Minibinder design against the C-terminal domain of RhlB

The target was the helicase C-terminal domain of RhlB, an ATP-dependent RNA helicase from Pseudomonas putida.

Target sequence: DKYKLLYNLVTQNKWERVMVFANRKDEVRRIEEKLVRDGINAAQLSGDVPQHKRIRTLESFREGRITVLVATDVAGRGIHIDGISHVINFTLPEDPDDYVHRIGRTGRAGTSGVSISFAGEDDSYQLPAIEALLGRKIKCEMPPDELLKPV

The site lay between a β-strand of the target and a long loop near its C-terminus, with helices on the flanks. The binder was a 71-residue miniprotein.

Starting design: EPDKIFVAVRPEIRRELERLLEELVEEYGLSEEEVEIIARLMYYLALSIPGGDIERIRARVRRAIRRRRRR

Co-folded model of the target and the binder:
Amino acid sequence: DKYKLLYNLVTQNKWERVMVFANRKDEVRRIEEKLVRDGINAAQLSGDVPQHKRIRTLESFREGRITVLVATDVAGRGIHIDGISHVINFTLPEDPDDYVHRIGRTGRAGTSGVSISFAGEDDSYQLPAIEALLGRKIKCEMPPDELLKPV
Amino acid sequence: EPDKIFVAVRPEIRRELERLLEELVEEYGLSEEEVEIIARLMYYLALSIPGGDIERIRARVRRAIRRRRRR
Repeated sequence: DKYKLLYNLVTQNKWERVMVFANRKDEVRRIEEKLVRDGINAAQLSGDVPQHKRIRTLESFREGRITVLVATDVAGRGIHIDGISHVINFTLPEDPDDYVHRIGRTGRAGTSGVSISFAGEDDSYQLPAIEALLGRKIKCEMPPDELLKPV
Repeated sequence: EPDKIFVAVRPEIRRELERLLEELVEEYGLSEEEVEIIARLMYYLALSIPGGDIERIRARVRRAIRRRRRR
């Protein structure tokens, strides 16, 4: 269900340079595989990716040849790419500090950015700690029907 | 920086929550401000209660509305 939401967000809004975070390497791989299967120019970064491939992937993402980059927090650490328009938390991080680090990658160079998190039954329990760290509540919405269309 | 959460629940639970919110608006005459507060609580409960037990959510939300209005 979360995948359908991701796919429709990216395709219906024609977003470019979207970074998608998940918590585990196998989750990252699965999301990337589905995106590629469904015709989206996606790539993954995880700790298992050799450095030369990491460099090529980041360059392709920066140049817009890759639209969606799927990463864990560890693999995404230290990425500095101007122009990331959107950060999507496919899964809420267990460490609230990682939430802050994830969303800080958008909106650089004085432009407004958007971060969207998907919260389901299995990861919503992280939300109170994240909100406590932020000192504010994050707006929760039901996704509109068009974002839930079958892939 | 604006950020938001999309509530990723099953379609049947989504429909039940939408129905519940409409019902509560009519029953209590909720203002736009009250709707925002109640919807937030309702979504939080839906994410926190295993299985999306609508009757538990309904009971808790109704209790919260009553408490808020007694003050």

Binder strand 1 formed backbone hydrogen bonds with target S115 and S117 on one side and target K139 and E141 on the other. Binder helix 1 reached target M142 and D145, while helix 2 ran from the long loop toward target S124. All structures and outcomes here were computed by prediction, and none was measured in an experiment.

Each variant was built on the current lead and compared with it. Mutations always refer to the binder.

1. The first variant combined F6Y, E36D and Y44H. In strand 1, F6 sat among target L5, L9, I116, F118, P143 and L147. In helix 2, E36 had no lasting contact and Y44 grazed target P128. The variant was expected to be a stronger binder than the start and became the current lead. Y6 kept the same neighbours and D36 stayed free, but H44 hydrogen-bonded to target E131 and lay against K137 and C140, while binder R40 lost its salt bridge to that glutamate. The histidine was a plausible contributor, though it was not tested alone.

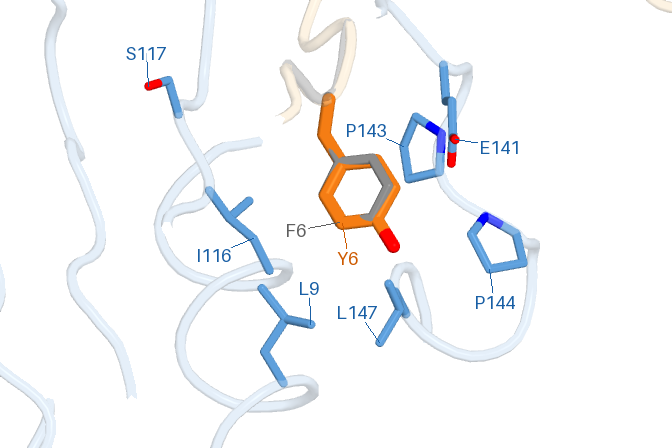
F6Y, with the old side chain in gray, the new one in orange and target residues including L9, I116 and P143 in blue. Only one of the repeated predictions is pictured each time, with dashes for its possible hydrogen bonds; the discussion ignores those that don't recur across predictions.

2. E1S changed the N-terminal residue, which brushed target R136, and I37E changed a helix 2 residue with no regular target partner. Together they gave what was expected to be a stronger binder, and both were kept. S1 only skimmed target T106 and G113, and E37 found no partner, so the contacts did not explain the gain.

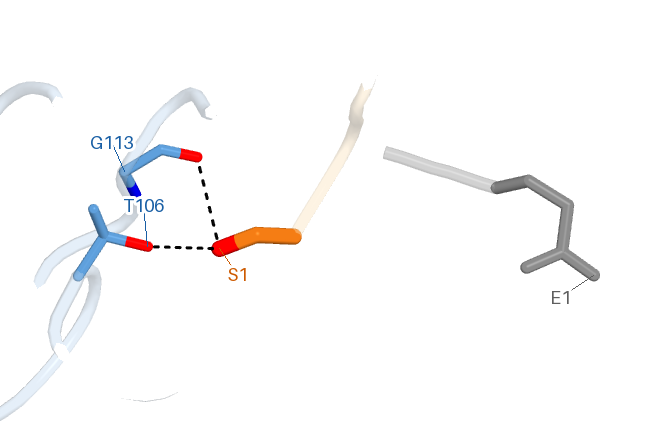
E1S beside target T106 and G113, with the old binder laid onto the new pose.

3. A8L enlarged the loop residue after strand 1, which touched target K2 and shared a backbone hydrogen bond with target A119. Predicted binding was about the same, and the current lead stayed. L8 additionally reached target D1, L5 and F118, but binder V9 and R10 lost contact with target E121. The gains and losses may have cancelled.

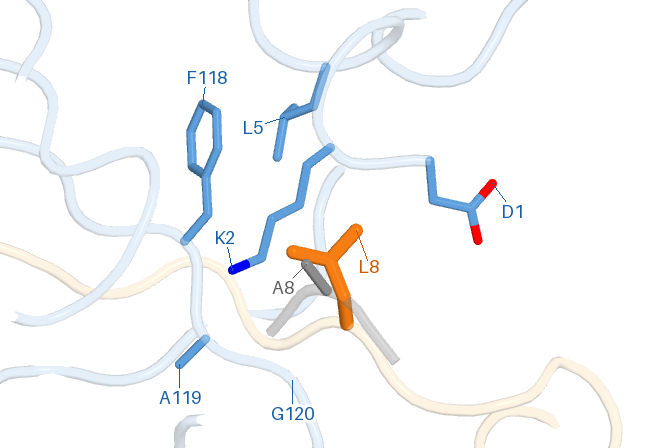
A8L with target D1, K2, L5, F118 and A119.

4. Y6F removed the hydroxyl from the ring lodged among target L9, I116 and F118. Alongside it, R14Y replaced a helix 1 arginine that formed a salt bridge with target D145, hydrogen-bonded to the backbone of P143 and rested on M142 and L148. This variant was expected to be a weaker binder and was dropped. F6 kept most of its neighbours, whereas Y14 retained nonpolar contacts but neither polar interaction. Losing the arginine was the likelier cause, although the mutations were not separated.

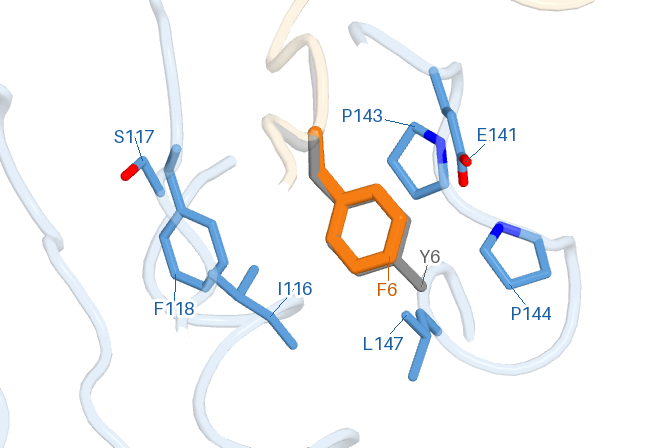
Y6F among target I116, F118, P143, P144 and L147.

5. S48T added a methyl group to a helix 2 serine that had no persistent contact with the target. The result was expected to be a stronger binder and took over as the current lead. T48 met target L127 and P128, suggesting that the extra carbon covered a small nonpolar patch beyond the reach of serine.

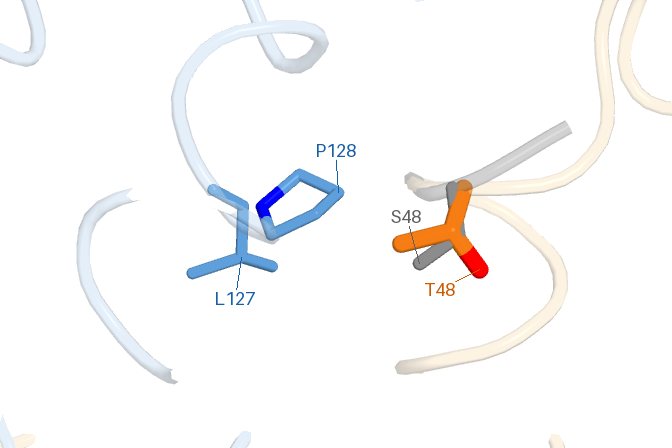
S48T next to target L127 and P128.

6. P2F and I5R came together. The backbone of loop residue P2 paired with target S115, and I5 in strand 1 nestled among target L127, I138 and C140. A far weaker binder was expected, and neither mutation was kept. The complex could not be modelled reliably, leaving the new contacts unknown. Placing a charge in a hydrophobic pocket was a likely problem, but P2F may also have contributed.

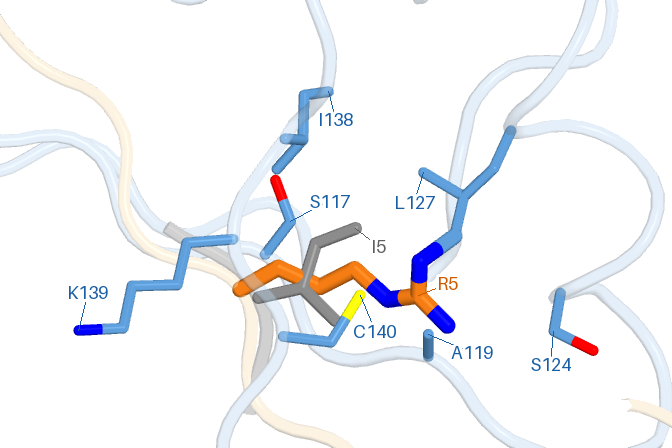
I5R with target residues including L127, I138 and C140.

7. I49V shortened a loop residue that did not engage the target. The variant was expected to bind about as well as the current lead and was not adopted. V49 also stayed off the interface, which probably explained the lack of effect.

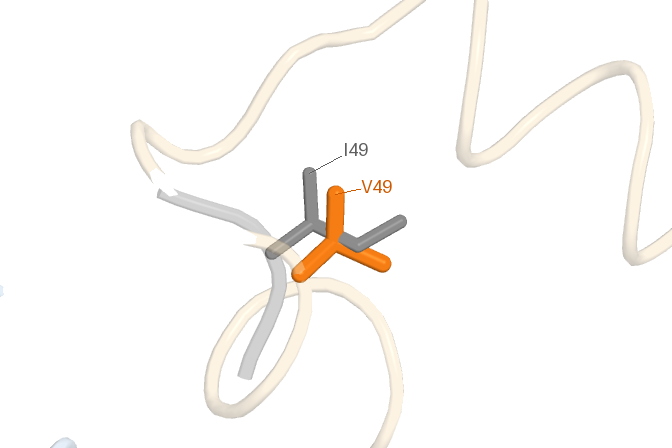
I49V, with no target residue close enough to be drawn.

8. Y43H altered a helix 2 ring that lay across target C140, E141 and M142. Expected binding hardly moved, so Y43 remained. H43 lost touch with target E141 but still covered C140 and M142, so the smaller ring apparently did much the same job.

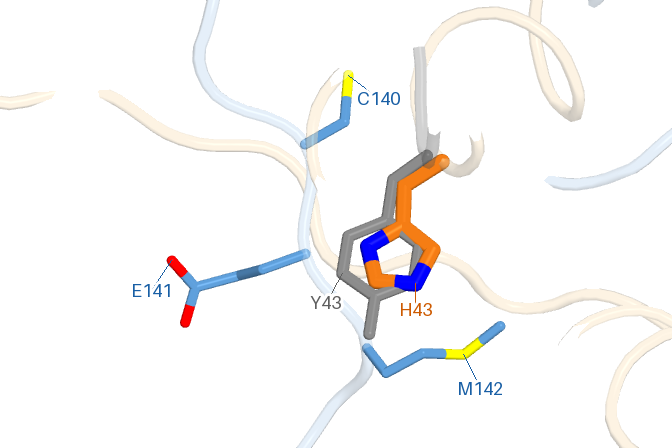
Y43H against target C140, E141 and M142.

9. This variant carried P2Q, V7W and I13N. P2 paired with the backbone of target S115, V7 in strand 1 touched target E141 and M142, and I13 in helix 1 leaned on target E121. It was expected to be a much weaker binder and was discarded. Q2 added backbone pairing with target G113, W7 extended to target A119, L127 and C140, and N13 let go of the target. Crowding by tryptophan or loss of the isoleucine may have outweighed the added contacts.

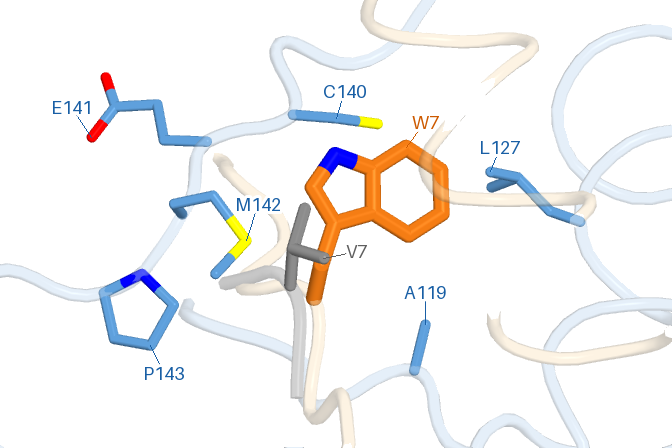
V7W with target A119, L127, C140, E141 and M142.

10. I13L, H44Y and V61A each changed a different helix. I13 touched target E121, H44 hydrogen-bonded to target E131, and V61 in helix 3 had no target partner. The combination was expected to be a far weaker binder, leaving the current lead in place. L13 only grazed target E121, while Y44 kept a hydrogen bond to target E131 and exchanged target K137 for L127. These modest shifts did not single out a cause, and altered packing within the binder was also possible.

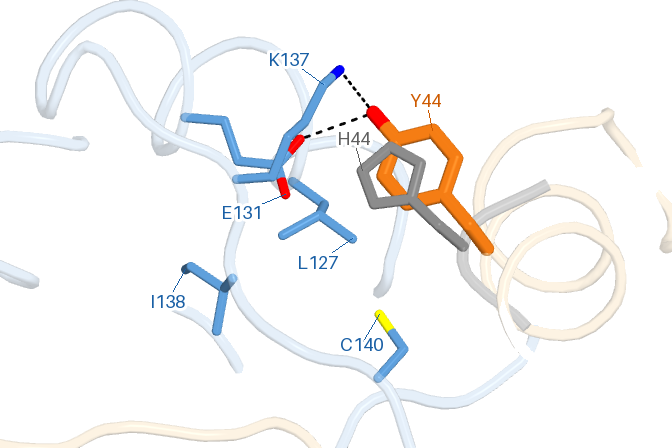
H44Y near target L127, E131, K137 and C140.

11. R40S replaced a helix 2 arginine that lay against target K139, another positive residue. The variant was expected to be a stronger binder and became the current lead. S40 hydrogen-bonded to the backbone of target C140, and binder D36, carried since the first variant, now formed a salt bridge with target K139. The gain probably came from exchanging charge repulsion for favorable polar contacts.

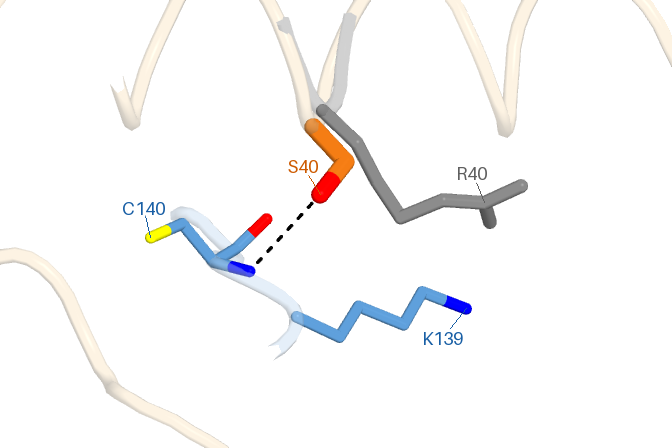
R40S beside target K139 and C140.

12. V7K and R14V changed residues that both rested on target M142. V7 also paired with the backbone of target E141, and R14 held target P143 and D145. The prediction was for a much weaker binder, and the pair was rejected. No dependable binding arrangement emerged. A lysine in nonpolar surroundings, the loss of arginine's polar bonds, or both could have been responsible.

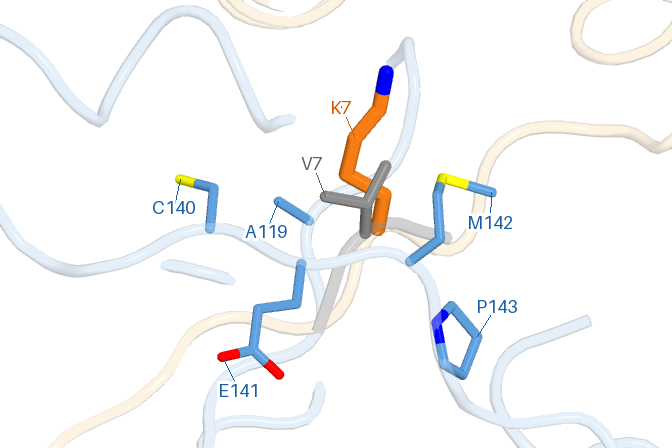
V7K with target A119 and C140 through P143.

13. R63A removed a charged helix 3 side chain that made no sustained contact with the target. Neither a stronger nor a weaker binder was expected, and R63 stayed. A63 made no contact either, consistent with a position that contributed little to the interface.

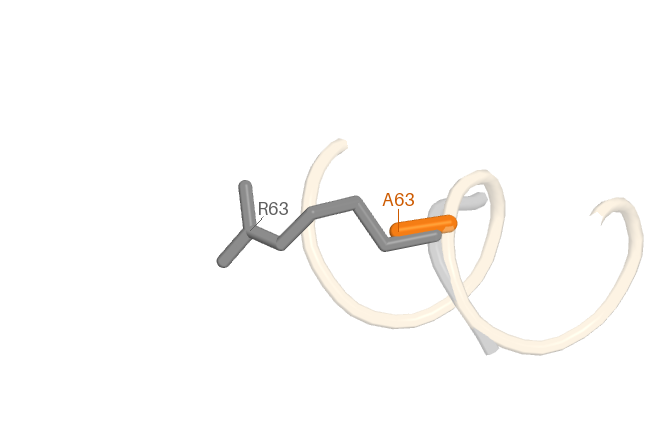
R63A, with no target residue near enough to show.

14. I5T put a smaller, more polar residue at the strand 1 position enclosed by target L127, I138 and C140. It was expected to make a far weaker binder and was not kept. T5 preserved the backbone hydrogen bonds and touched target S117, A119 and C140, but no longer reached L127 or I138. Strand pairing apparently could not compensate for an underfilled hydrophobic pocket.

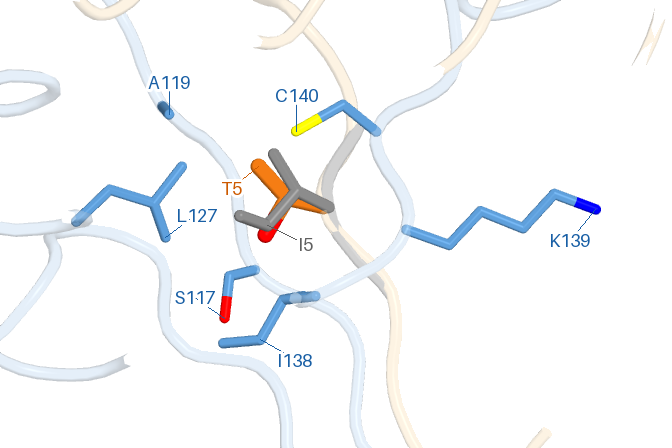
I5T among target S117, A119, L127, I138 and C140.

15. I5F placed an aromatic ring where isoleucine met target L127, I138 and C140. This too was expected to be a much weaker binder, so I5 remained. F5 kept those neighbours and reached target L92, Y99 and S117, but lost backbone pairing with target K139. Binder D3 and K4 also lost packing against the target strand. The ring was probably too bulky to let strand 1 seat properly.

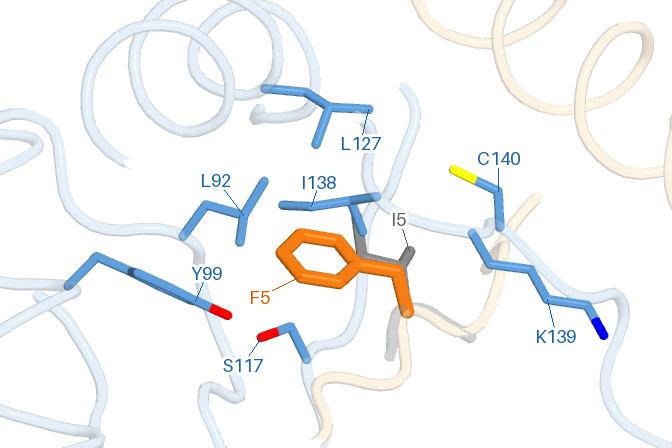
I5F with target L92, Y99, L127, I138 and K139.

16. H44W enlarged the helix 2 residue that hydrogen-bonded to target E131 and touched K137 and C140. Comparable binding was expected, and the current lead was unchanged. W44 maintained those interactions and added target L127. Like histidine, tryptophan has a ring NH to offer a glutamate, which may explain why either served.

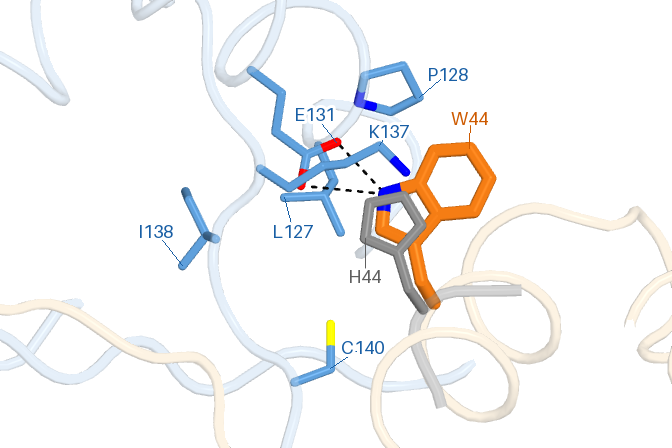
H44W near target L127, E131, K137 and C140.

17. L47S changed a helix 2 leucine that lay against target A119 and S124, with a backbone hydrogen bond to the latter. The variant was expected to be a far weaker binder and was set aside. S47 kept the hydrogen bond but lost the side-chain packing, suggesting that nonpolar bulk mattered here.

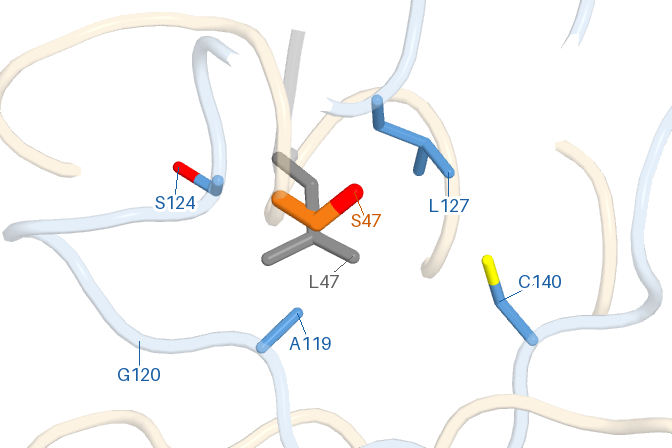
L47S beside target A119, G120, S124 and L127.

The best design overall was variant 11, carrying E1S, F6Y, E36D, I37E, R40S, Y44H and S48T. It was expected to be a far stronger binder than the start, and its interface was modelled with confidence.

Final design: SPDKIYVAVRPEIRRELERLLEELVEEYGLSEEEVDEIASLMYHLALTIPGGDIERIRARVRRAIRRRRRR

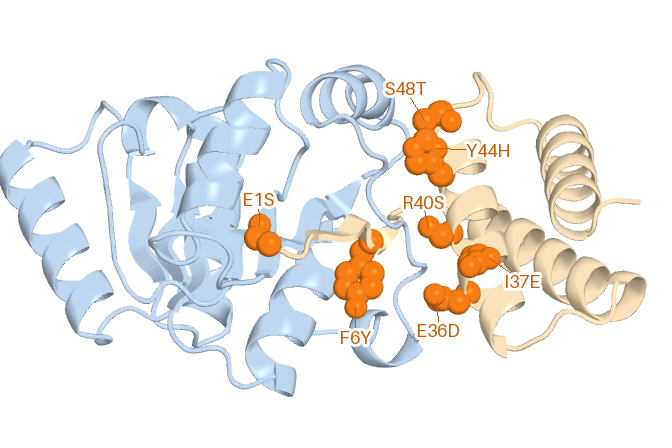
The final complex, with the target in pale blue, the binder in pale orange and side chains that differ from the start as orange spheres.

The predictions favored a binder strand that paired with both the target's S115–A119 strand and its K139–E141 loop segment. Binder position 5 needed a medium-sized hydrophobic side chain, with isoleucine far ahead of threonine or phenylalanine. An aromatic ring at binder position 6 occupied the pocket around target L9, I116 and F118. Binder V7, I13 and R14 were best retained, the arginine facing target D145, although they were only ever changed in combinations.

On binder helix 2, the predictions favored serine at 40, with D36 pairing with target K139, and leucine at 47 and threonine at 48 for packing. Position 43 accepted tyrosine or histidine, and position 44 accepted histidine or tryptophan as a partner for target E131. The main things to avoid were polarity or extra bulk at binder position 5, a small polar residue at 47, and positive charge beside target K139. Extra contacts alone did not reliably improve predicted binding.